# Case Study: A Nanobody Against a Helix-Turn-Helix Protein

The target is a helix-turn-helix protein, and the sequence shown may be only one domain of it.

Target sequence: MFKVLLNRDNLEKAMLRHNLSRKLLAKKIGITPSYLCRILNGKQAPTAAVRQTLLDYFKSYSFDDLFTIEENGDG

Starting nanobody: EVQLVESGGGLVQPGGSLRLSCAASGRTDSIALLGWFRQAPGKGRELVASINAIVGSTYYPDSVEGRFTISRDNAKRMVYLQMNSLRAEDTAVYYCAAAKYIDDADDPDYWGQGTQVTVSS

Folding the sequences together gives this model.
Amino acid sequence: MFKVLLNRDNLEKAMLRHNLSRKLLAKKIGITPSYLCRILNGKQAPTAAVRQTLLDYFKSYSFDDLFTIEENGDG
Amino acid sequence: EVQLVESGGGLVQPGGSLRLSCAASGRTDSIALLGWFRQAPGKGRELVASINAIVGSTYYPDSVEGRFTISRDNAKRMVYLQMNSLRAEDTAVYYCAAAKYIDDADDPDYWGQGTQVTVSS
């Protein structure tokens, strides 16, 4: 089974280019800061709706720029 | 504080089209999620379309991708669901829904009363 995780390094670089803090990005895309923190740290996979929102917000970034597709590991 | 009223449901033949409307009123300035859910008899509610009211991003599950389109008219405070190529499995009560954040698109804060869509030959 596969899951889609946020590419933390690439998103943080995008945030720096746009002068965005985590709190400000969360506000600009309509999520809570705590949700953004969890998906940045890999503790939660972003939903498909959130993934689409990030792609639309960072229009110069592709799916492969912002996300990684990972196979669910063993426990 | 947010009221949602759906309309536009009805009986349609397979392959047909319907457009659902949702009038939003009240304190809508803090809403980040607008969406449509459906519930078939004996089943749970499922998301069929959502729009991020801040960014404009839309999302559709695979079951309706390419057939359903969500849109909005901010001046009229309306949300629409255009449903094309309807199938019998699309028969359900359709609900307009809204939330302050898109974190939990599966559990919105506000719901309309629902409008019945029946796809039958």

Residues are numbered sequentially along each chain. Every structure and every binding effect described here is a computational prediction; nothing was measured in the laboratory.

## 1. I54L and D103G

This mutant shortens nothing at position 54 in CDR2, where leucine replaces its isomer isoleucine, but strips the side chain from position 103 in CDR3. The pair is predicted to weaken binding severely. In the starting design, the incumbent here, Ile54 only skims the target's Lys27 to Gly30. Asp103 does more: it packs against target Ile31, Thr32 and Tyr35, and its side chain hydrogen-bonds to Thr32, both backbone and side chain. The mutant has no reliable modelled placement. Glycine cannot make those side-chain bonds, which probably contributes. The incumbent stays.

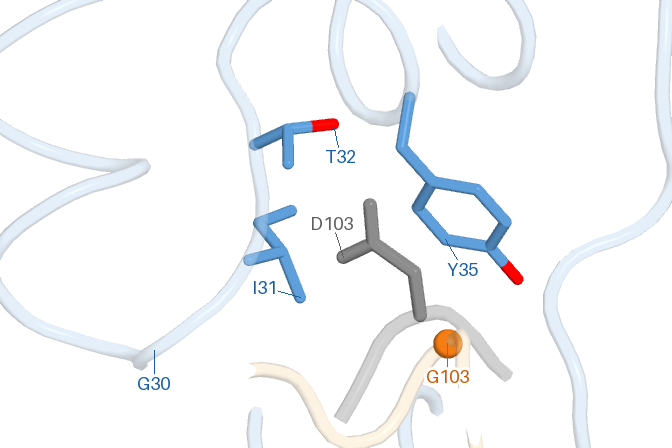
D103G, with the old side chain in gray, the new residue in orange and target Gly30, Ile31, Thr32 and Tyr35 in blue, laid onto the earlier pose. Each close-up shows one of several predicted models, with close polar atoms joined by dashes; some don't hold up in repeat predictions, and the text doesn't count them.

## 2. I54V and D103W

Here valine trims position 54 in CDR2, and a large aromatic tryptophan replaces the acid at 103 in CDR3. The mutant is predicted to weaken binding severely, and its pose is again unreliable. At stake are the light contacts of Ile54 near target Lys27 to Gly30 and the bonds from Asp103 to target Thr32. Tryptophan offers bulk but no negative charge, a likely poor exchange beside Thr32. The incumbent is unchanged.

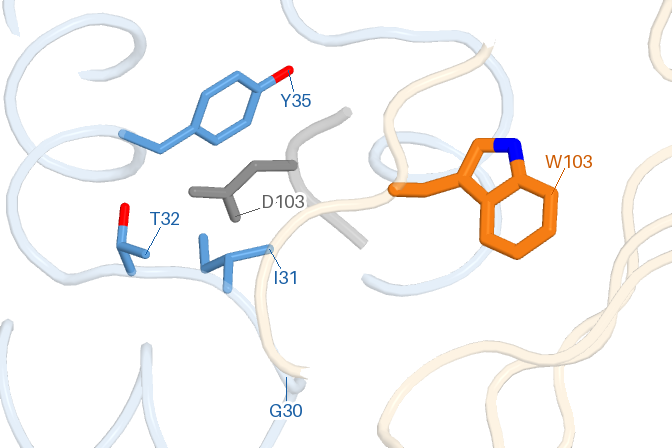
D103W beside target Gly30, Ile31, Thr32 and Tyr35, laid onto the earlier pose.

## 3. A32D and D103S

One substitution adds an acid at position 32 in CDR1; the other removes one at 103 in CDR3, leaving a small hydroxyl. Together they are predicted to weaken binding severely. In the incumbent, Ala32 packs against target Gly30, while Asp103 holds Thr32. No dependable pose emerges for the mutant. Serine can still hydrogen-bond, but it is shorter and uncharged, so it may not replace aspartate. The two effects cannot be separated, and the incumbent stays.

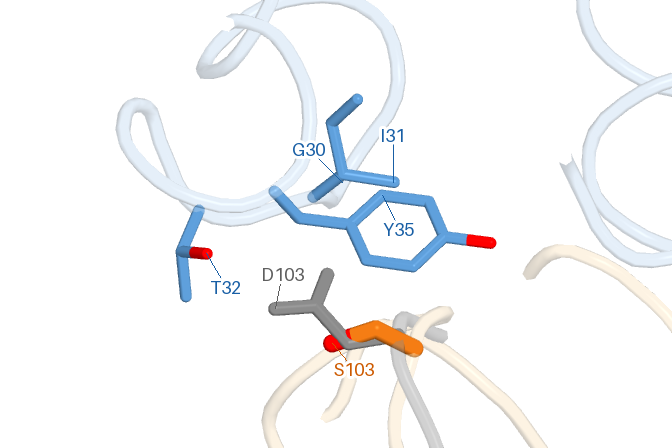
D103S beside target Gly30, Ile31, Thr32 and Tyr35, laid onto the earlier pose.

## 4. I54L and I102V

Leucine returns at position 54 in CDR2, now paired with a slightly smaller valine at 102 in CDR3. This mutant is predicted to strengthen binding and becomes the incumbent. Leu54 grazes the same target residues as Ile54, Lys27 to Gly30. At 102, the backbone hydrogen bond to the backbone of target Gly30 survives, while side-chain packing moves from Ile31, Val50 and Thr53 to Ala49. These contacts do not explain the gain, though both substitutions keep the side chains hydrophobic.

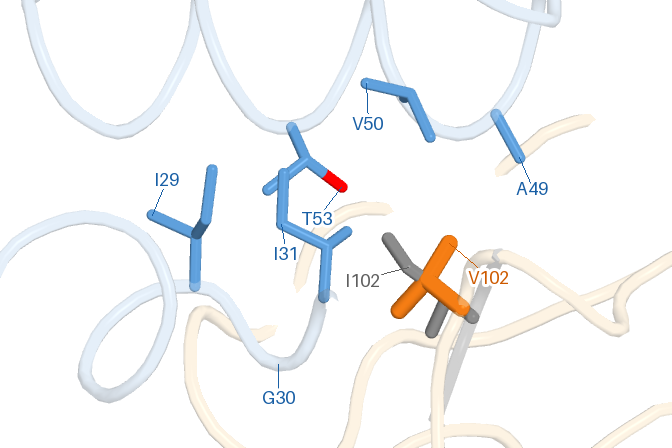
I102V among target Ile29, Gly30, Ile31, Ala49, Val50 and Thr53.

## 5. S57V and Y101H

Position 57 in CDR2 exchanges a hydroxyl for a hydrocarbon side chain, and position 101 in CDR3 exchanges tyrosine for the smaller, more polar histidine. The mutant is predicted to weaken binding severely. In the incumbent, Ser57 packs on target Gln52, Thr53 and Asp56 and hydrogen-bonds to Asp56; Tyr101 packs on Ile31 and Thr32. The mutant's placement is too uncertain to show what replaces these contacts. Valine's side chain cannot hydrogen-bond to Asp56, a plausible part of the loss. The incumbent holds.

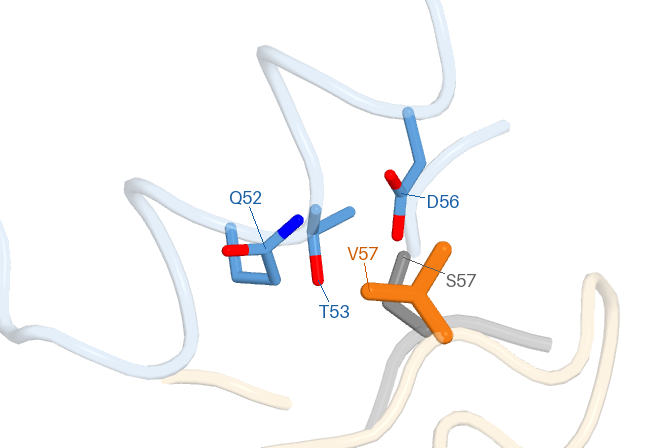
S57V beside target Gln52, Thr53 and Asp56, laid onto the earlier pose.

## 6. Y59F and D103E

Phenylalanine removes the tyrosine hydroxyl at position 59 in CDR2, while glutamate lengthens the acid at 103 in CDR3. The mutant is predicted to strengthen binding and replaces the incumbent. Tyr59 packs on target Ala48 and Ala49; Phe59 keeps only Ala48. Glu103 retains both hydrogen bonds to Thr32 and the packing on Ile31 and Tyr35, losing only its packing on Thr32. The contact changes do not account for the improvement, but they show that the longer acid preserves the key polar link.

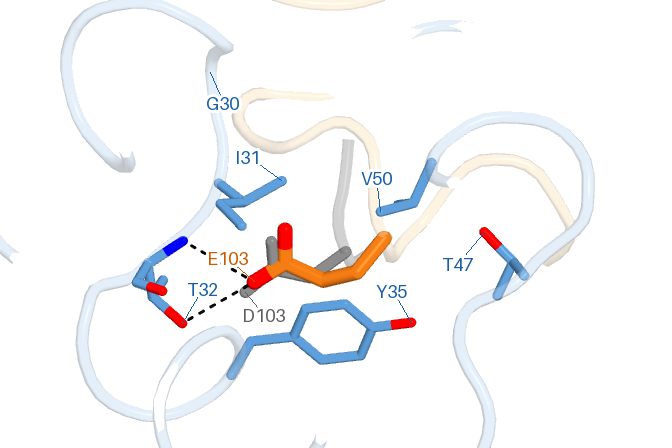
D103E among target Gly30, Ile31, Thr32, Tyr35, Thr47 and Val50.

## 7. N52H and Y101W

Histidine replaces asparagine at position 52 in CDR2, and tryptophan enlarges the aromatic group at 101 in CDR3. The mutant is predicted to weaken binding, plainly but less drastically than the worst cases so far. Asn52 hydrogen-bonds to the backbone of target Ile29 and to Thr53; His52 keeps the first bond but only packs on Thr53. Trp101 retains Ile31 and Thr32 and adds Gly30. Elsewhere, Val55 loses Ile29, Ser57 loses Gln52 and Phe59 loses Ala48. The lost polar bond and loosened CDR2 packing may outweigh the aromatic gain. The incumbent remains.

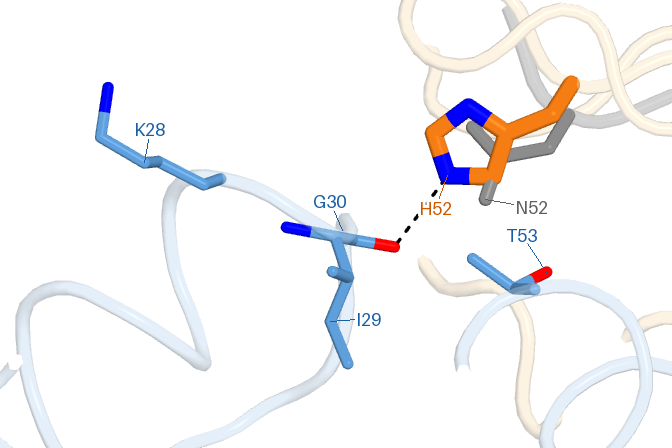
N52H beside target Lys28, Ile29, Gly30 and Thr53.

## 8. A32N and V55N

Both substitutions introduce asparagine, one at position 32 in CDR1 and one at 55 in CDR2. The mutant is predicted to weaken binding severely. Asn32 still packs on target Gly30, as Ala32 does. Val55, however, packs on Ile29 and Thr53, whereas Asn55 merely brushes Thr53 and Tyr57. Leu54 picks up Ile29, but Ser57 loses Gln52. A polar amide is probably a poor substitute for valine against Ile29, though Asn32 may also contribute. The incumbent stays.

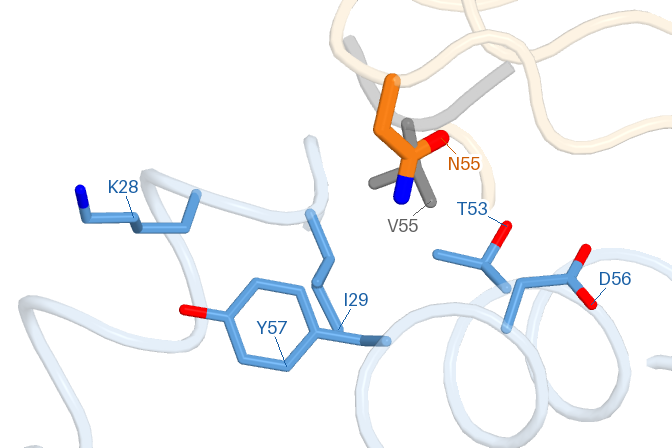
V55N among target Lys28, Ile29, Thr53, Asp56 and Tyr57.

## 9. S57D and V102T

An acid enters at position 57 in CDR2, and a hydroxyl-bearing threonine takes position 102 in CDR3. The mutant is predicted to weaken binding severely. Ser57's hydrogen bond to target Asp56 gives way to one from Asp57 to Thr53, with two negative charges now close together. Thr102 keeps the backbone pairing with Gly30 and packing on Ala49 and Val50, and its side chain adds hydrogen bonds to the backbone of Ile29 and Gly30. Repulsion between Asp57 and Asp56 is the likeliest visible fault. The incumbent holds.

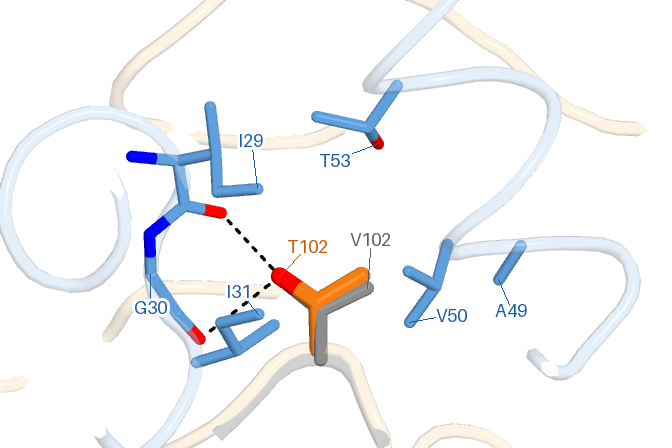
V102T among target Ile29, Gly30, Ile31, Ala49, Val50 and Thr53.

## 10. Y101S and E103K

Two neighboring CDR3 positions change: serine removes the aromatic ring at 101, and lysine reverses the charge at 103. The mutant is predicted to weaken binding severely. Tyr101's packing on target Ile31 and Thr32 shrinks to glancing contact. Lys103 packs on Tyr35 but loses Ile31 and both hydrogen bonds to Thr32. Losing aromatic surface and acidic bonds together plausibly explains the result, without showing which matters more. The incumbent is retained.

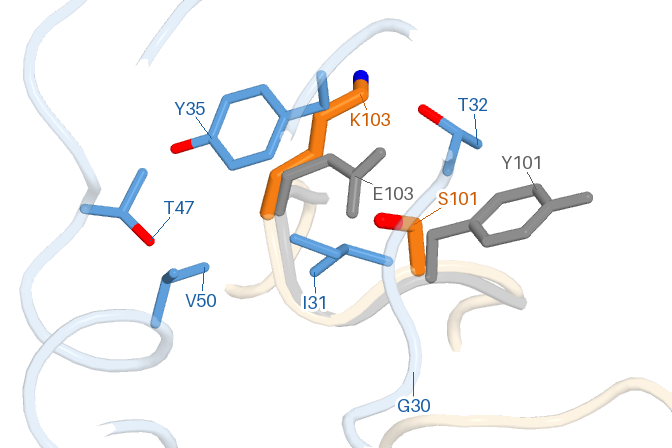
E103K and Y101S among target Gly30, Ile31, Thr32, Tyr35, Thr47 and Val50.

## 11. A32T and E103R

Threonine enlarges position 32 in CDR1, while arginine brings positive charge to 103 in CDR3. The mutant is predicted to weaken binding severely. Thr32 of the binder still packs on target Gly30 and gains a side-chain hydrogen bond to its backbone. Arg103 packs on target Thr32 but loses Glu103's hydrogen bonds there; its own backbone bonds to target Arg38 instead. Small packing gains by Val55, Phe59 and Tyr101 accompany losses, including Asn52's bond to Thr53. Losing the acid is a likely contributor. The incumbent stays.

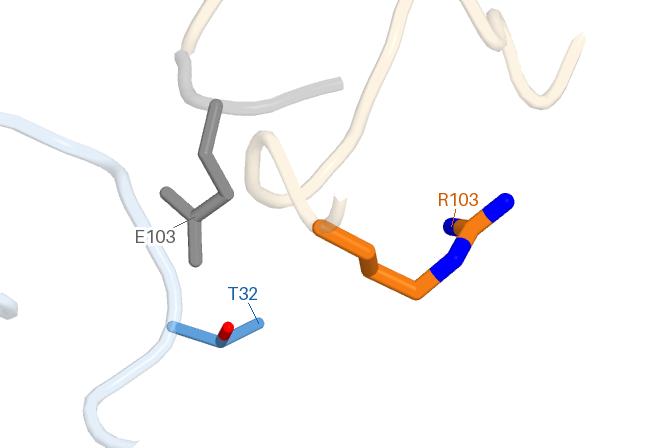
E103R near target Thr32, with the old binder laid onto the new pose.

## 12. L54P and Y101I

Rigid proline enters CDR2 at position 54, and isoleucine replaces the aromatic residue at 101 in CDR3. The mutant is predicted to weaken binding severely, and no trustworthy pose is found. The incumbent's Leu54 makes only slight contact with target Lys27 to Gly30, whereas Tyr101 packs on Ile31 and Thr32. Proline may disturb the loop's shape, but the loss of the aromatic ring could matter as much. The incumbent is kept.

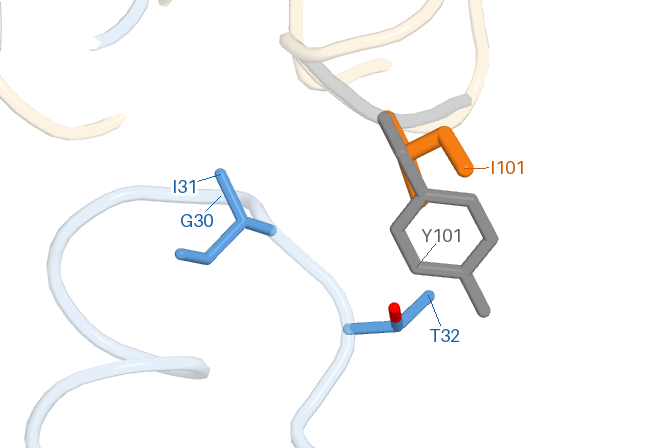
Y101I beside target Gly30, Ile31 and Thr32.

## 13. A32V and L54T

Valine adds bulk at position 32 in CDR1, and threonine brings polarity to 54 in CDR2. The mutant is predicted to weaken binding severely. Val32 still packs on target Gly30, but Thr54 grazes only Lys28 where Leu54 skims Lys27 to Gly30, and Ser57 loses Gln52. These modest changes do not fully explain so large a loss. The incumbent remains.

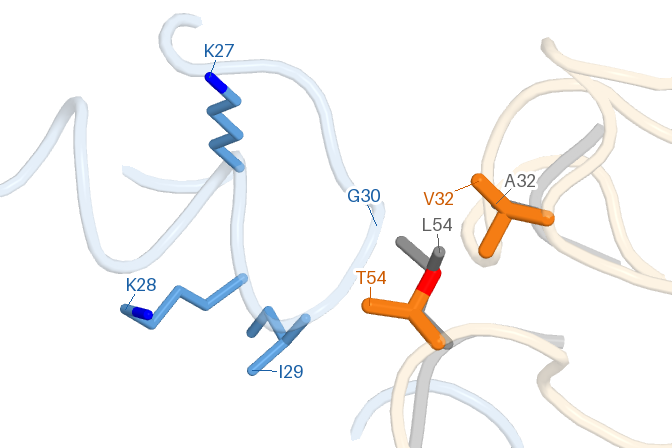
L54T and A32V beside target Lys27, Lys28, Ile29 and Gly30.

## 14. E103K and A105L

Lysine again reverses the charge at 103, this time with a bulkier leucine at 105, also in CDR3. The mutant is predicted to weaken binding severely, with no dependable pose. Glu103 supplies the hydrogen bonds to target Thr32, while Ala105 just grazes Ala49. Loss of the acid is a reasonable suspect, but leucine's added bulk cannot be excluded. The incumbent stays.

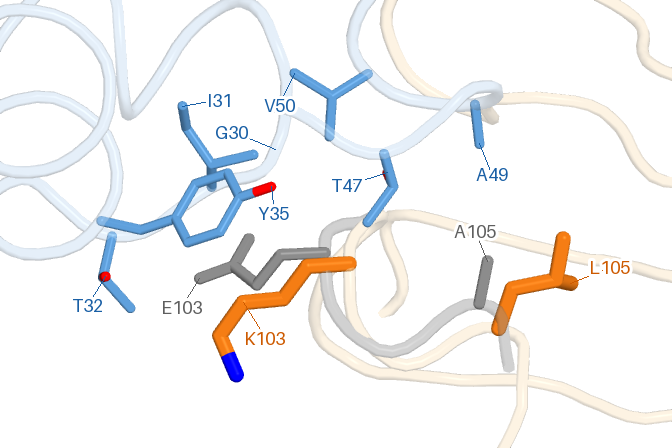
E103K and A105L among target Gly30, Ile31, Thr32, Tyr35, Thr47, Ala49 and Val50.

## 15. Y101H and E103Y

In CDR3, histidine replaces tyrosine at 101 while tyrosine replaces glutamate at 103. The mutant is predicted to weaken binding severely. His101 still packs on target Ile31 and Thr32. Tyr103 likewise keeps Ile31 and Tyr35, but both hydrogen bonds to Thr32 disappear. With packing largely preserved, the missing acidic bonds are the clearest suspect. The incumbent holds.

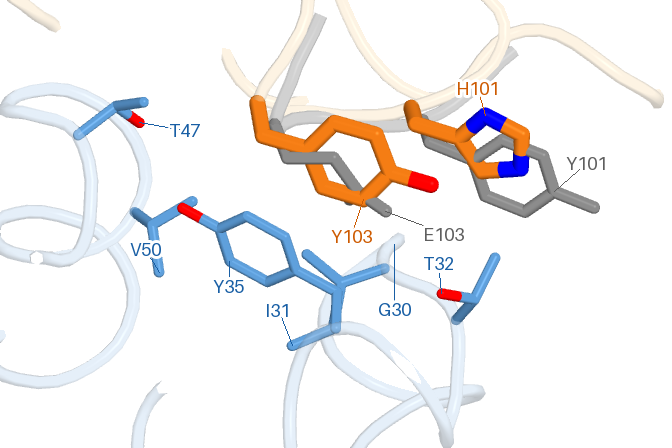
E103Y and Y101H among target Gly30, Ile31, Thr32, Tyr35, Thr47 and Val50.

## 16. Y101W and D107R

Tryptophan returns at position 101 in CDR3, paired with a charge reversal at 107 in the same loop. The mutant is predicted to strengthen binding and becomes the incumbent. Trp101 packs on target Ile31 and Thr32, just as Tyr101 does, while neither Asp107 nor Arg107 makes a steady target contact. The larger aromatic surface may help, but the contacts do not settle which substitution is responsible.

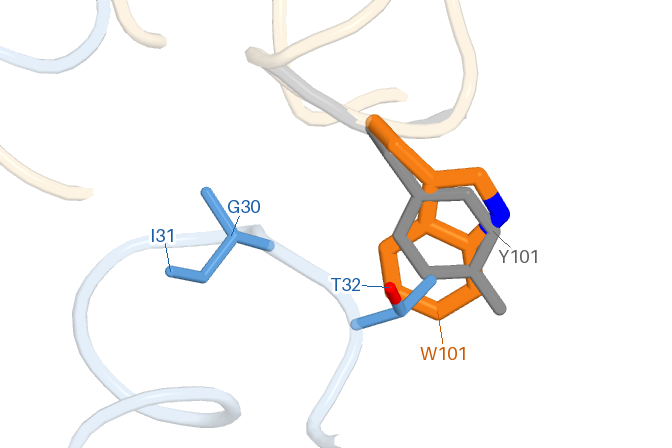
Y101W beside target Gly30, Ile31 and Thr32.

## The final design

This last mutant is the best overall, and is predicted to bind far more strongly than the starting design. It carries I54L, Y59F, Y101W, I102V, D103E and D107R.

Final nanobody: EVQLVESGGGLVQPGGSLRLSCAASGRTDSIALLGWFRQAPGKGRELVASINALVGSTFYPDSVEGRFTISRDNAKRMVYLQMNSLRAEDTAVYYCAAAKWVEDADRPDYWGQGTQVTVSS

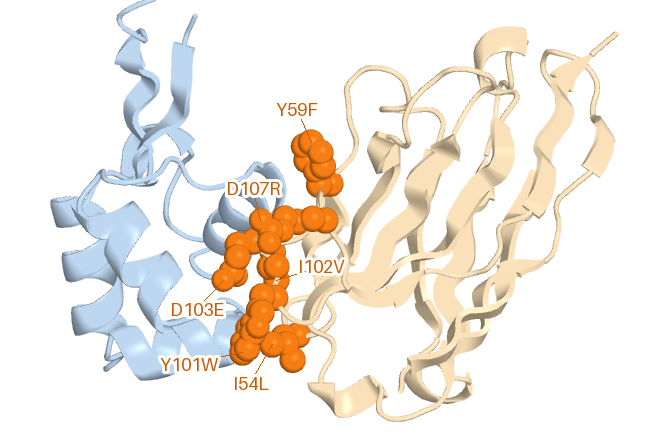
The whole final complex, with the target in pale blue, the binder in pale orange and the side chains that differ from the start as orange spheres.

## What this target wants from a binder

The predictions favor an acid at binder position 103, with glutamate serving well, to hydrogen-bond to target Thr32. Every glycine, serine, aromatic or basic replacement there belongs to a losing pair. At 101, they favor a large aromatic side chain against Ile31 and Thr32. Tryptophan appears in one losing and one winning pair, so it is compatible with improvement but not proven to cause it; serine, isoleucine and histidine occur only in losses.

In CDR2, Asn52 links target Ile29 and Thr53, Val55 offers hydrophobic packing, and Ser57 bonds to Asp56. The predictions favor keeping all three, and avoiding an added acid at 57. Phenylalanine at 59 and leucine at 54 suit the best design, while valine at 102 packs beside Gly30, Ala49 and Val50 as its backbone pairs with Gly30. Small Ala32 also merits keeping: every larger replacement tried there accompanies a severe predicted loss. Because all substitutions came in pairs, these preferences remain inferences rather than isolated effects.